Mutations at a nanobody interface, one variant at a time

The target is an outer membrane protein assembly factor BamE domain-containing protein from Pseudomonas: MSRLSFLGAGVLGCVAACTNLSSTYRDEPLVAQVHKGMSIEQVRQIGGEPLRTSPRNVSPGSCDDYRLSGVQPYHVAFDADGRVAARGFINCEAFERADYQRLHPVREGGY
The starting nanobody, numbered sequentially from its first residue: EVQLVESGGGVVQPGGSLRLSCVASRITVSSRGMAWYRQTPGNQRDWLATIIKDGSTYYADSVKGRFTVSRDNAKNTVYLQMNSLRPEDTALYYCRDNTNGYWGQGTLVTVSS

In silico complex, binder last:
Amino acid sequence: MSRLSFLGAGVLGCVAACTNLSSTYRDEPLVAQVHKGMSIEQVRQIGGEPLRTSPRNVSPGSCDDYRLSGVQPYHVAFDADGRVAARGFINCEAFERADYQRLHPVREGGY
Amino acid sequence: EVQLVESGGGVVQPGGSLRLSCVASRITVSSRGMAWYRQTPGNQRDWLATIIKDGSTYYADSVKGRFTVSRDNAKNTVYLQMNSLRPEDTALYYCRDNTNGYWGQGTLVTVSS
């Protein structure tokens, strides 16, 4: 019976839709050229004006939202000194959630 | 129309030097970040060096100390000085306007004994 094989093929199709974003956007200046410690001004000279800037509330600093190639959310987060602290392929709202979870991890269950 | 034209590529022996040029039209190189990338067959482009508006420069680890990016604002030109060239530096070299995403056509560098 191919029931499980059919469902497995559907699951594989979903997995195949997940791409390596670092490779796909390798040429983008924000991905290739921005690194930890850069100032806000340096990042904006590399990647241009962000779509918006938001204050960080979980950690001190700010977060800039970008859209790579018009479609892919990308954030650059700055610390209290205005230096790059984090960046990645999510928007600033999602980054704030991740930052909260990092600082407030669920206790390891167990007996 | 915006054009970036690379030149200065050629064949050079290991340990040699080349200077690549990128002449821009209809944009001003001193008003934005300009970068150099290279590509070998079958691979994605790799970033090498960037010069930004204030003149600061940044380099990939693989070329730091051997390559220098600079510009001549009067000629609207960005340069890549490549020293101590190695066979693995053989590639097609591109310049890029970081702000608007324009690419040049590339200039071929071959490092061969």
Nothing here was measured at the bench: the structures are computed, and every effect on binding is a prediction.

Q: The starting design is the first running best. What happens with T50V + Y58D + N98G, two mutations in CDR2 and one in CDR3?

A: This variant is predicted to bind worse, so the starting design stays the running best. In that design, the binder's Thr50 hydrogen-bonds to the target's Gln33, Tyr58 touches Met38 and hydrogen-bonds to Gln42, and Asn98 rests on Pro29 and hydrogen-bonds to Gln33. The model finds no reliable placement for the variant. One likely factor is lost hydrogen bonding, since neither valine's nor glycine's side chain can form such a bond, but the three mutations can't be separated.

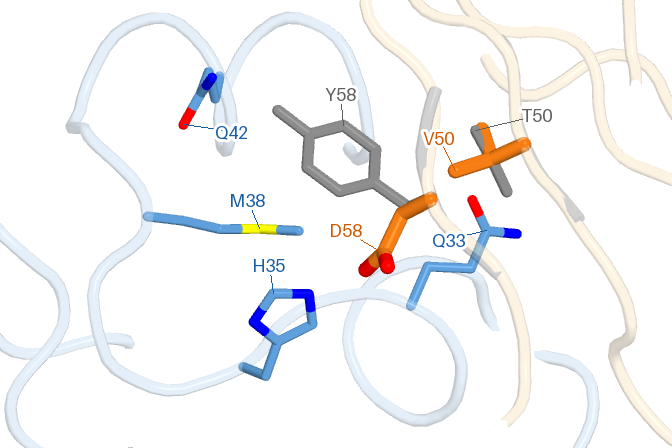
Close-up of T50V and Y58D laid onto the earlier design's pose, with the old side chains gray, the new ones orange, and the target's Gln33, His35, Met38 and Gln42 blue. Each close-up shows one of several predicted models, with close polar atoms joined by dashes; the text counts only contacts that most of the models share.

Q: K53R + Y58F keeps a positive charge at one CDR2 position and an aromatic ring at the other. How does it fare?

A: It is far superior by the computed score and becomes the running best. The backbone of residue 53 keeps its hydrogen bond to the target's Gln45, while the new arginine side chain adds a salt bridge with Glu41. Phe58 gives up the tyrosine's hydrogen bond to Gln42 but still touches Gln42 and Met38, and now reaches Ile46. A ring without a hydroxyl probably suits these greasy neighbors, though this variant can't say which mutation matters more.

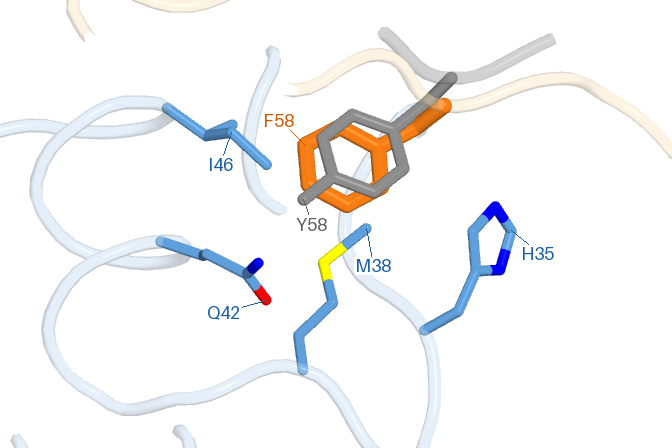
Close-up of Y58F, with the target's His35, Met38, Gln42 and Ile46.

Q: Next comes T50D + I52T + S56T, all in CDR2. Does the running best give way?

A: No, the combination is predicted to be very harmful. In the running best, Thr50 hydrogen-bonds to the target's Gln33, Ile52 sits against Gln42 and Gln45, and Ser56 only grazes Gln42. None of these contacts can be traced in the variant, because its pose is unreliable. Swapping isoleucine for the smaller, more polar threonine plausibly costs hydrophobic contact, but the blame can't be divided among the three.

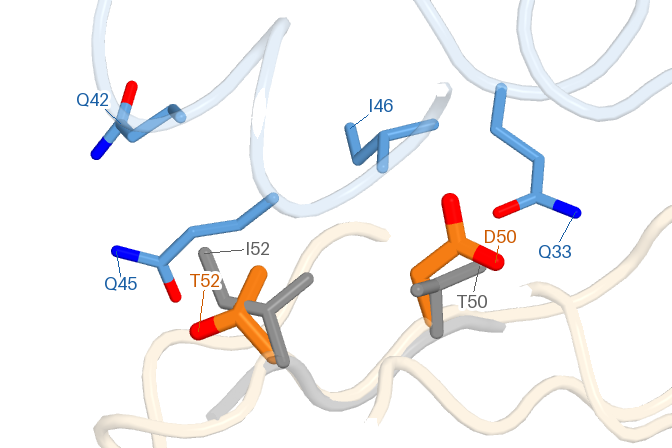
Close-up of T50D and I52T laid onto the earlier design's pose, with the target's Gln33, Gln42, Gln45 and Ile46.

Q: What of G33P + R53S + N98Y, which touches all three CDRs?

A: The variant is predicted to bind far worse, and the running best is unchanged. Before the mutations, Gly33 is in slight contact with the target's Gln45, Arg53 pairs with Glu41, and Asn98 sits on Pro29 and hydrogen-bonds to Gln33. Afterwards the model has no dependable pose. Serine carries no charge, so it can't replace arginine's salt bridge; whether that outweighs the other two mutations is unknown.

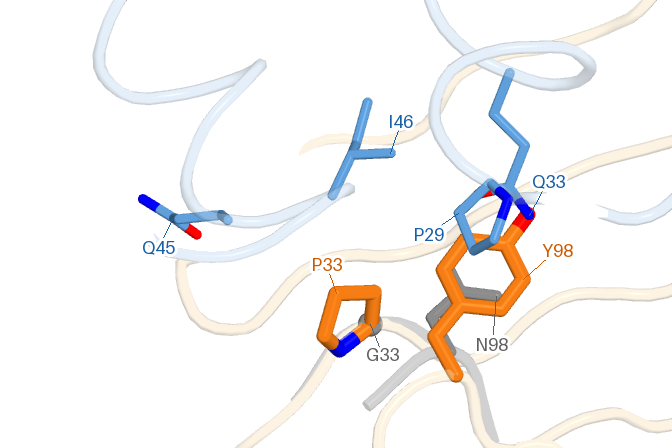
Close-up of G33P and N98Y laid onto the earlier design's pose, with the target's Pro29, Gln33, Gln45 and Ile46.

Q: A35G + F58Y trims a small CDR1 side chain and returns position 58 to its original tyrosine. What does that do?

A: By the score it is far inferior, so Ala35 and Phe58 stay. Phe58 lies against the target's Met38, Gln42 and Ile46, whereas Ala35 makes only a marginal contact with Gln33. The variant's placement is too uncertain to show what replaces them. The added hydroxyl may sit poorly beside Met38 and Ile46, but A35G comes along with it and could contribute.

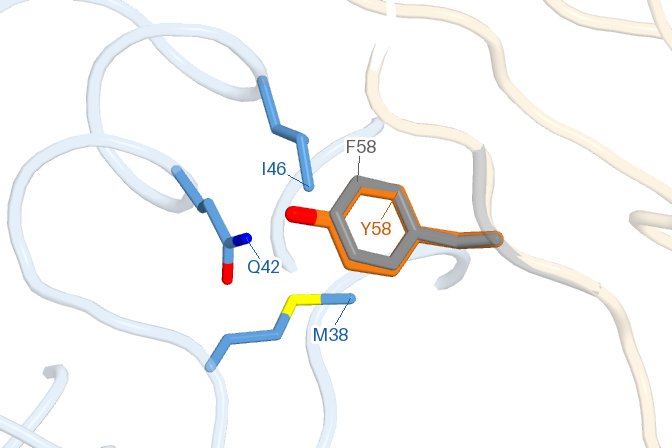
Close-up of F58Y laid onto the earlier design's pose, with the target's Met38, Gln42 and Ile46.

Q: Tyrosine appears at position 58 again in S56G + F58Y + N98Y, this time with a second tyrosine in CDR3. Is the result any different?

A: It is not: the variant is predicted to be far worse than the running best, which remains in place. The mutations put at risk Phe58's contacts with the target's Met38, Gln42 and Ile46, and Asn98's with Pro29 and Gln33. Ser56 has little to lose, with only a light touch on Gln42. Tyrosine is much bulkier than asparagine, which may be a problem at position 98, but no single mutation is isolated.

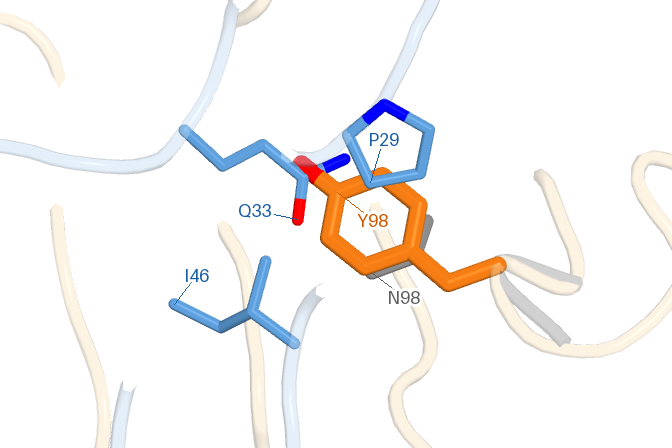
Close-up of N98Y laid onto the earlier design's pose, with the target's Pro29, Gln33 and Ile46.

Q: What if position 58 takes a positive charge, in S56T + F58R?

A: The computed ranking drops a long way, and the running best holds. Here the model places the binder differently on the target, and neither Thr56 nor Arg58 keeps a steady contact. Phe58's contacts with the target's Met38, Gln42 and Ile46 are gone. A charged side chain is likely a poor match for Met38 and Ile46, which fits the shift, although S56T is present too.

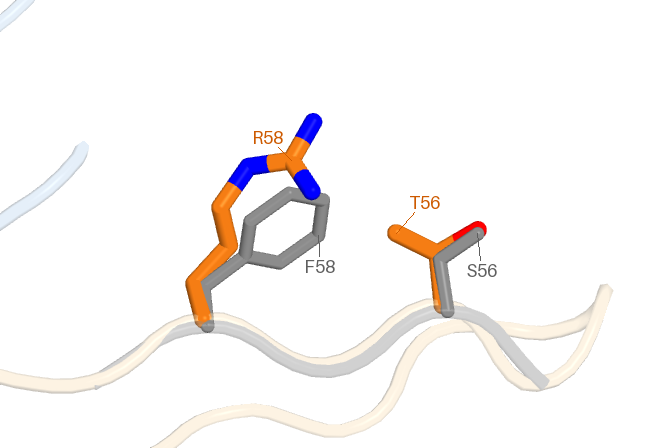
Close-up of S56T and F58R, with the old binder laid onto the new pose and no target residue close enough to be drawn.

Q: R53N + N98T places a shorter, uncharged side chain in CDR2 and a different small polar one in CDR3. Is this tolerated?

A: Apparently not, as the variant is predicted to bind far worse and is set aside. Arg53 had a salt bridge with the target's Glu41 and, through its backbone, a hydrogen bond to Gln45; Asn98 had Pro29 and Gln33. No trustworthy pose shows what survives. Asparagine can't form the salt bridge, which may matter, but threonine at position 98 is an equally open suspect.

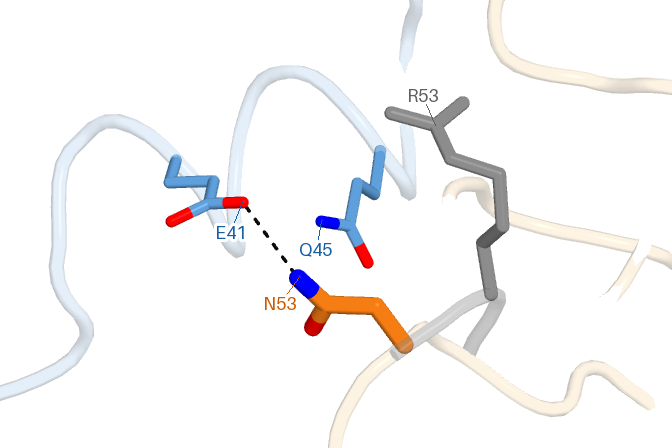
Close-up of R53N, with the target's Glu41 and Gln45.

Q: How does G33R + A35G + R96T compare, with two mutations in CDR1 and one in CDR3?

A: It is predicted to be strongly harmful, leaving the running best as it was. The contacts at stake are modest: Gly33 brushes the target's Gln45, Ala35 brushes Gln33, and Arg96 lies loosely near Asp27, Glu28 and Pro29. Such light contacts don't by themselves explain so large a fall. One possibility is that arginine is simply too big for the space glycine occupies.

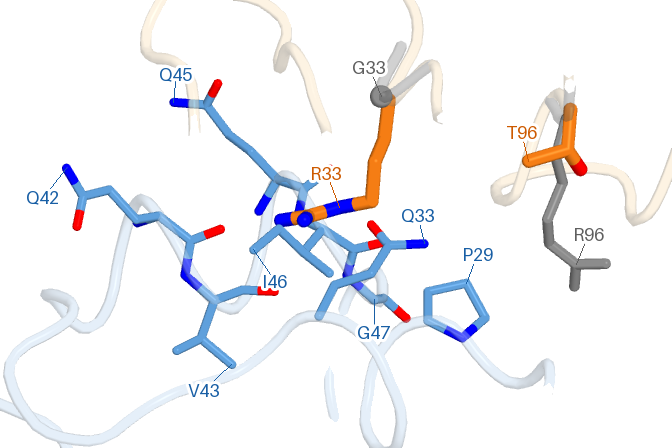
Close-up of G33R and R96T laid onto the earlier design's pose, with the target's Pro29, Gln33, Gln42, Val43, Gln45, Ile46 and Gly47.

Q: G33S + T50E makes a small addition in CDR1 and a larger, charged one in CDR2. What is the outcome?

A: Far worse than the running best, by prediction. Thr50 is the better-connected residue, with its hydrogen bond to the target's Gln33, while Gly33 does little more than graze Gln45. The variant has no dependable pose, so neither contact can be followed. Glutamate is longer than threonine and negatively charged, and either trait could disturb this spot; serine's share remains unknown.

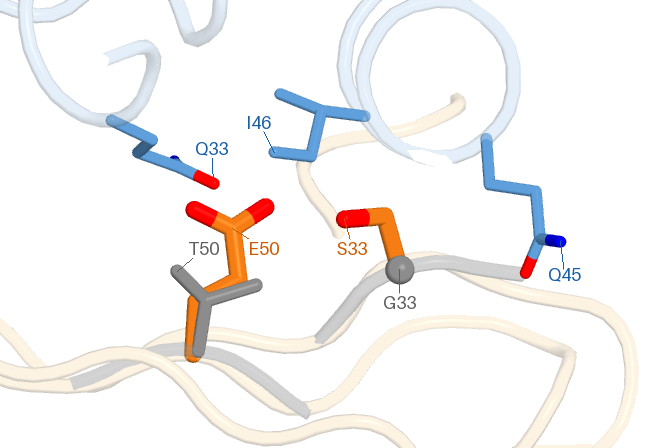
Close-up of G33S and T50E laid onto the earlier design's pose, with the target's Gln33, Gln45 and Ile46.

Q: What about T50H + N98V, which alters two binder residues that both reach the target's Gln33?

A: This variant, too, is far inferior by the score, and both original residues stay. Thr50 and Asn98 each hydrogen-bond to Gln33, and Asn98 also rests on Pro29. Valine has no side-chain group able to hydrogen-bond, so that part of the link would be lost. Histidine could still form such a bond in principle, but it is larger than threonine, and the uncertain pose doesn't show whether it does.

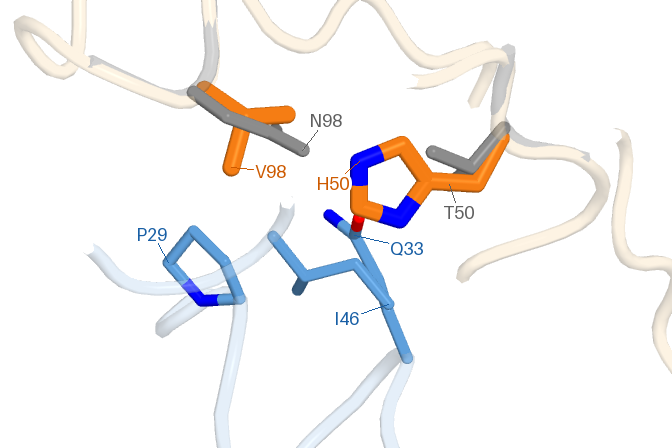
Close-up of T50H and N98V laid onto the earlier design's pose, with the target's Pro29, Gln33 and Ile46.

Q: G33M + R53K pairs a long side chain in CDR1 with a return to the original lysine in CDR2. Where does it land?

A: Well below the running best, with binding predicted to be far weaker. Arg53 bridges to the target's Glu41 and bonds to Gln45 through its backbone; Gly33 has only a faint contact with Gln45. The variant's pose can't be relied on. Methionine adds considerable bulk where there was no side chain, a plausible source of trouble, but this result alone can't clear the lysine.

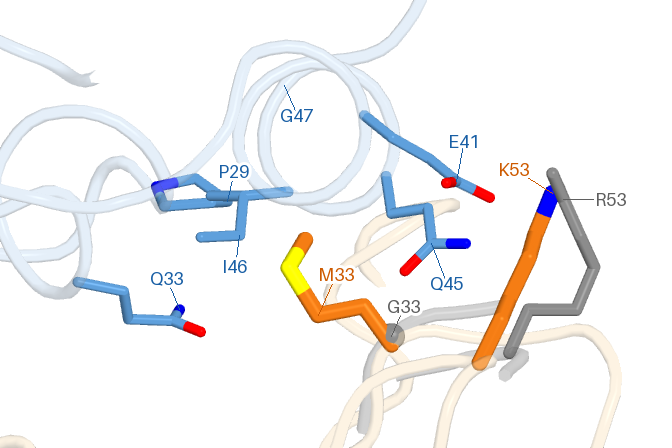
Close-up of G33M and R53K, with the target's Pro29, Gln33, Glu41, Gln45, Ile46 and Gly47.

Q: The same R53K now comes with S31T, a slight enlargement in CDR1. What changes?

A: The variant is predicted to bind better and becomes the running best, so Thr31 and Lys53 are carried forward. Lys53 keeps the backbone hydrogen bond to the target's Gln45 but loses the salt bridge with Glu41. Residue 31 has no steady contact with the target before or after. The contacts therefore don't explain the gain, though they do suggest that the Glu41 salt bridge is dispensable.

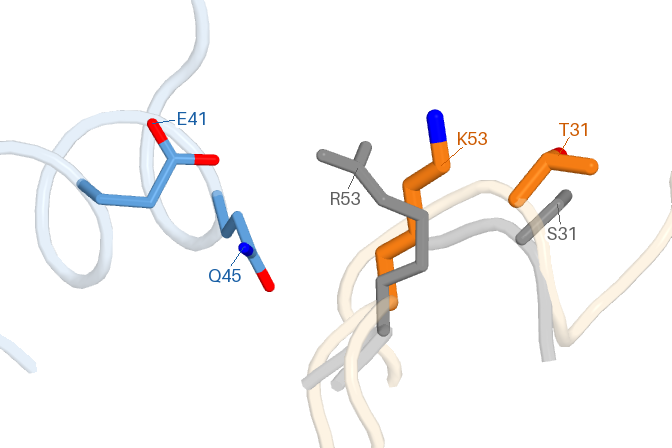
Close-up of S31T and R53K, with the target's Glu41 and Gln45.

Q: T50N + F58Y + N98Q makes three mutations that all bring in polar side chains. Do they hold up?

A: They don't; the set is predicted to be very harmful, and the running best stays. Thr50 and Asn98 both hydrogen-bond to the target's Gln33, and Phe58 lies against Met38 and Gln42. Asparagine and glutamine can hydrogen-bond as well, so polarity alone evidently isn't enough. Both are larger than the residues they replace, which may upset the fit, but the lack of a reliable pose leaves this open.

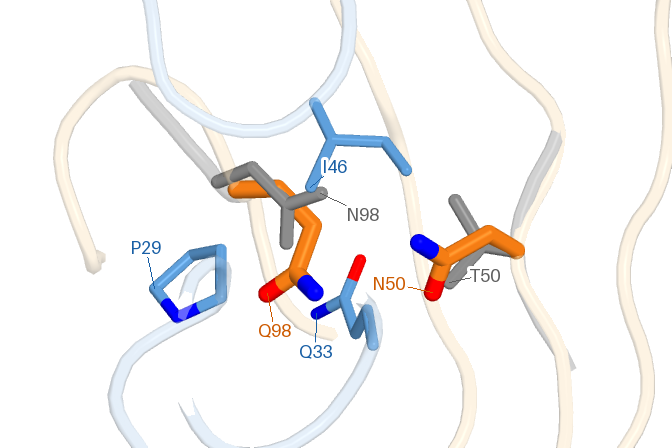
Close-up of T50N and N98Q laid onto the earlier design's pose, with the target's Pro29, Gln33 and Ile46.

Q: With G33H + F58L + R96L, position 58 stays hydrophobic but loses its ring. How does the variant rank?

A: Far below the running best in predicted binding. Phe58 had touched the target's Met38 and Gln42, Arg96 had rested on Pro29, and Gly33 had just skimmed Gln45. No dependable pose replaces that picture. Leucine is greasy but not aromatic, so the result would fit a preference for a ring at position 58; histidine at 33 and leucine at 96 are confounders.

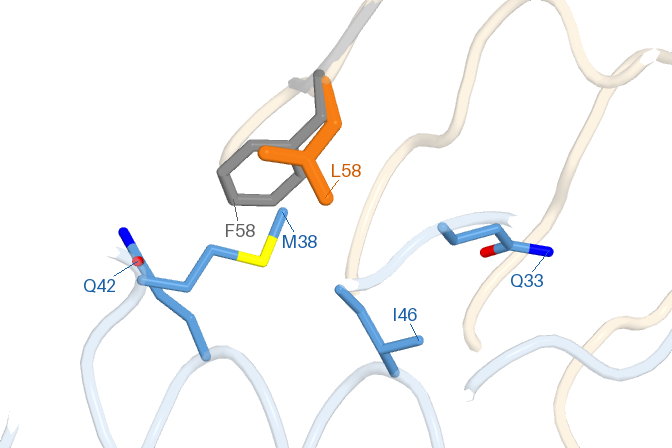
Close-up of F58L laid onto the earlier design's pose, with the target's Gln33, Met38, Gln42 and Ile46.

Q: K53R + T99K brings arginine back to CDR2 and adds a positive charge in CDR3. Does the binder gain from it?

A: On the contrary, it is predicted to bind far worse, and Lys53 and Thr99 remain. Arg53 does recover the salt bridge with the target's Glu41 and keeps the backbone bond to Gln45, while Lys99 makes no steady contact. The losses lie in the framework: Gln44 no longer hydrogen-bonds to the backbone of Ser23, and Arg45 loses its backbone bond to Arg26 and its close contact with Asp27. Why these mutations would cause that isn't clear from the contacts.

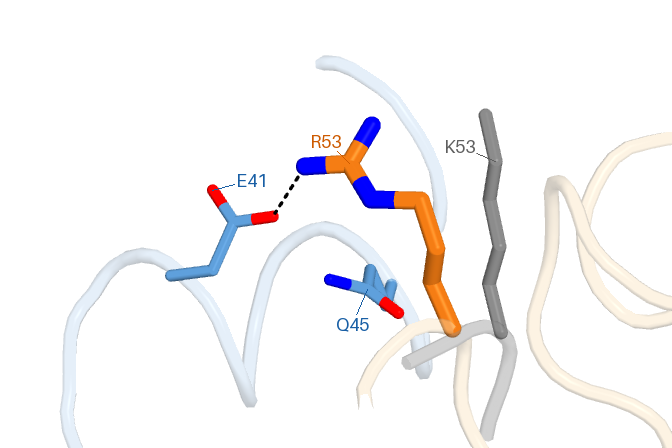
Close-up of K53R, with the target's Glu41 and Gln45.

Q: T99K returns in R32K + R96Y + T99K, alongside a like-for-like charge swap in CDR1 and a new aromatic ring in CDR3. What now?

A: Now the variant is predicted to bind better, and all three mutations enter the running best. Tyr96 rests on the target's Pro29, as Arg96 did, and the unchanged Asn98 gains a side-chain hydrogen bond to the backbone of Ile46. Lys32 and Lys99 have no steady contact. An aromatic ring often sits well against proline, which may help here, but the gain belongs to the three together.

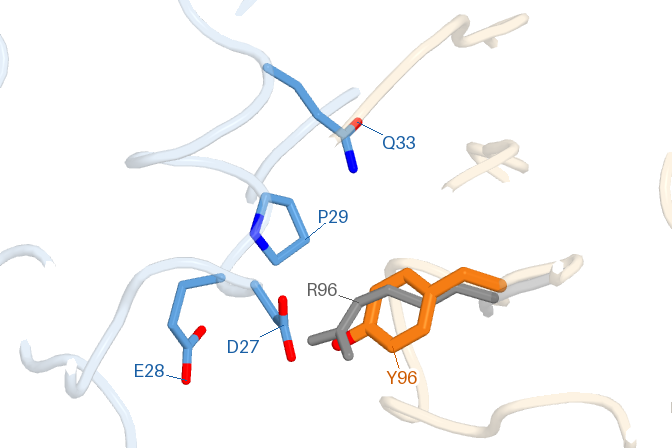
Close-up of R96Y, with the target's Asp27, Glu28, Pro29 and Gln33.

Q: What follows from D54R + N98E, which reverses a charge in CDR2 and introduces one in CDR3?

A: A steep predicted loss follows, and the running best is kept. Asp54 sits against the target's Gln45 and bonds to it through its backbone. Asn98 holds Pro29, Gln33 and the backbone of Ile46. The variant's pose is unreliable, so the fate of these contacts is unknown. Glutamate is close to asparagine in shape but longer and charged, which may not suit a site where asparagine makes several contacts; D54R may be just as much to blame.

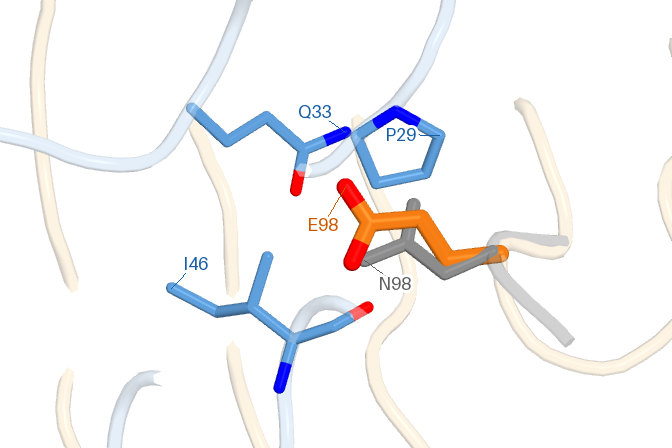
Close-up of N98E laid onto the earlier design's pose, with the target's Pro29, Gln33 and Ile46.

Q: T50E + F58Y combines two CDR2 mutations already seen in other company. Do they do better together?

A: Together they are predicted to be far inferior, and the running best stands. Thr50's hydrogen bond to the target's Gln33 and Phe58's contacts with Met38, Gln42 and Ile46 are again the ones at stake, and again no reliable pose emerges. The added negative charge at position 50 is a reasonable suspect, but the tyrosine can't be excluded.

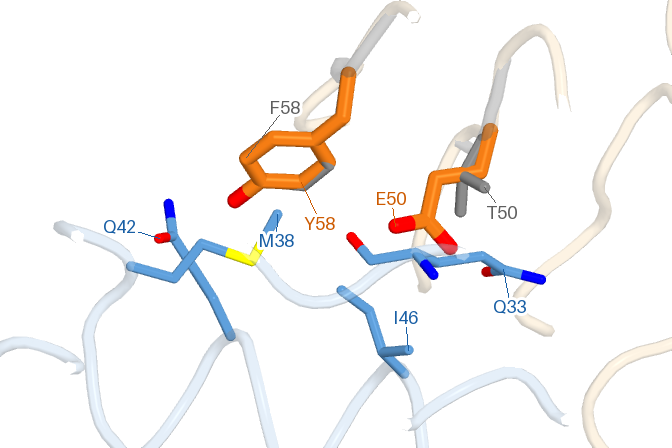
Close-up of T50E and F58Y laid onto the earlier design's pose, with the target's Gln33, Met38, Gln42 and Ile46.

The overall best is the variant that brought in R32K + R96Y + T99K. It differs from the starting design by S31T, R32K, Y58F, R96Y and T99K, and is predicted to bind far better than it: EVQLVESGGGVVQPGGSLRLSCVASRITVSTKGMAWYRQTPGNQRDWLATIIKDGSTFYADSVKGRFTVSRDNAKNTVYLQMNSLRPEDTALYYCYDNKNGYWGQGTLVTVSS

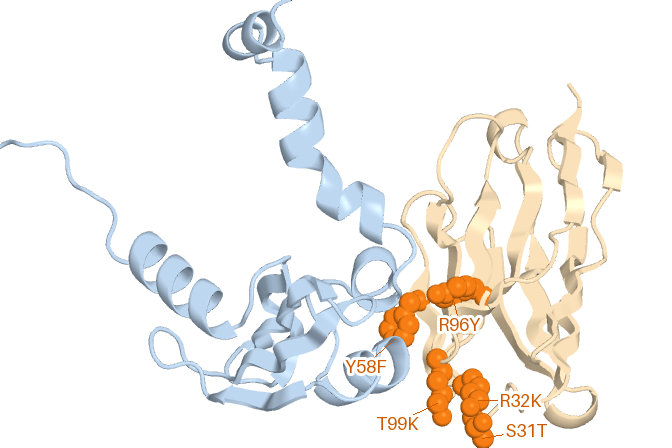
The whole final complex, with the target pale blue, the binder pale orange, and the side chains that differ from the start shown as orange spheres.

What does this target want from a binder? The predictions favor a phenylalanine at position 58, against Met38, Gln42 and Ile46. Every variant with tyrosine, leucine or arginine in its place falls far behind, though always with other mutations present. At position 50 they favor threonine, small and able to hydrogen-bond to Gln33; valine, histidine, asparagine and the acids all appear in losing variants. Asn98 likewise outlasts every replacement tried, large or small, polar or not.

Position 33 seems best left as glycine, since every variant with a side chain there does far worse. Position 53 suits lysine, whose backbone bond to Gln45 persists without a salt bridge to Glu41; arginine fares well in one setting and badly in another. At position 96, an aromatic ring against Pro29 is part of a predicted gain, while threonine and leucine appear only in losing sets.

The framework carries much of the interface and was never mutated: Tyr37, Gln44, Arg45, Asp46 and Trp47 engage the stretch from Ser23 to His35, with charged pairs at Arg26 and Asp27, and Trp103 also touches Asp27. The predictions favor keeping that surface intact, avoiding new charges at positions 50, 58 and 98, and avoiding bulk at position 33. Because nearly every mutation was tried in company, these are leanings, and single mutations would be the clearest way to test them.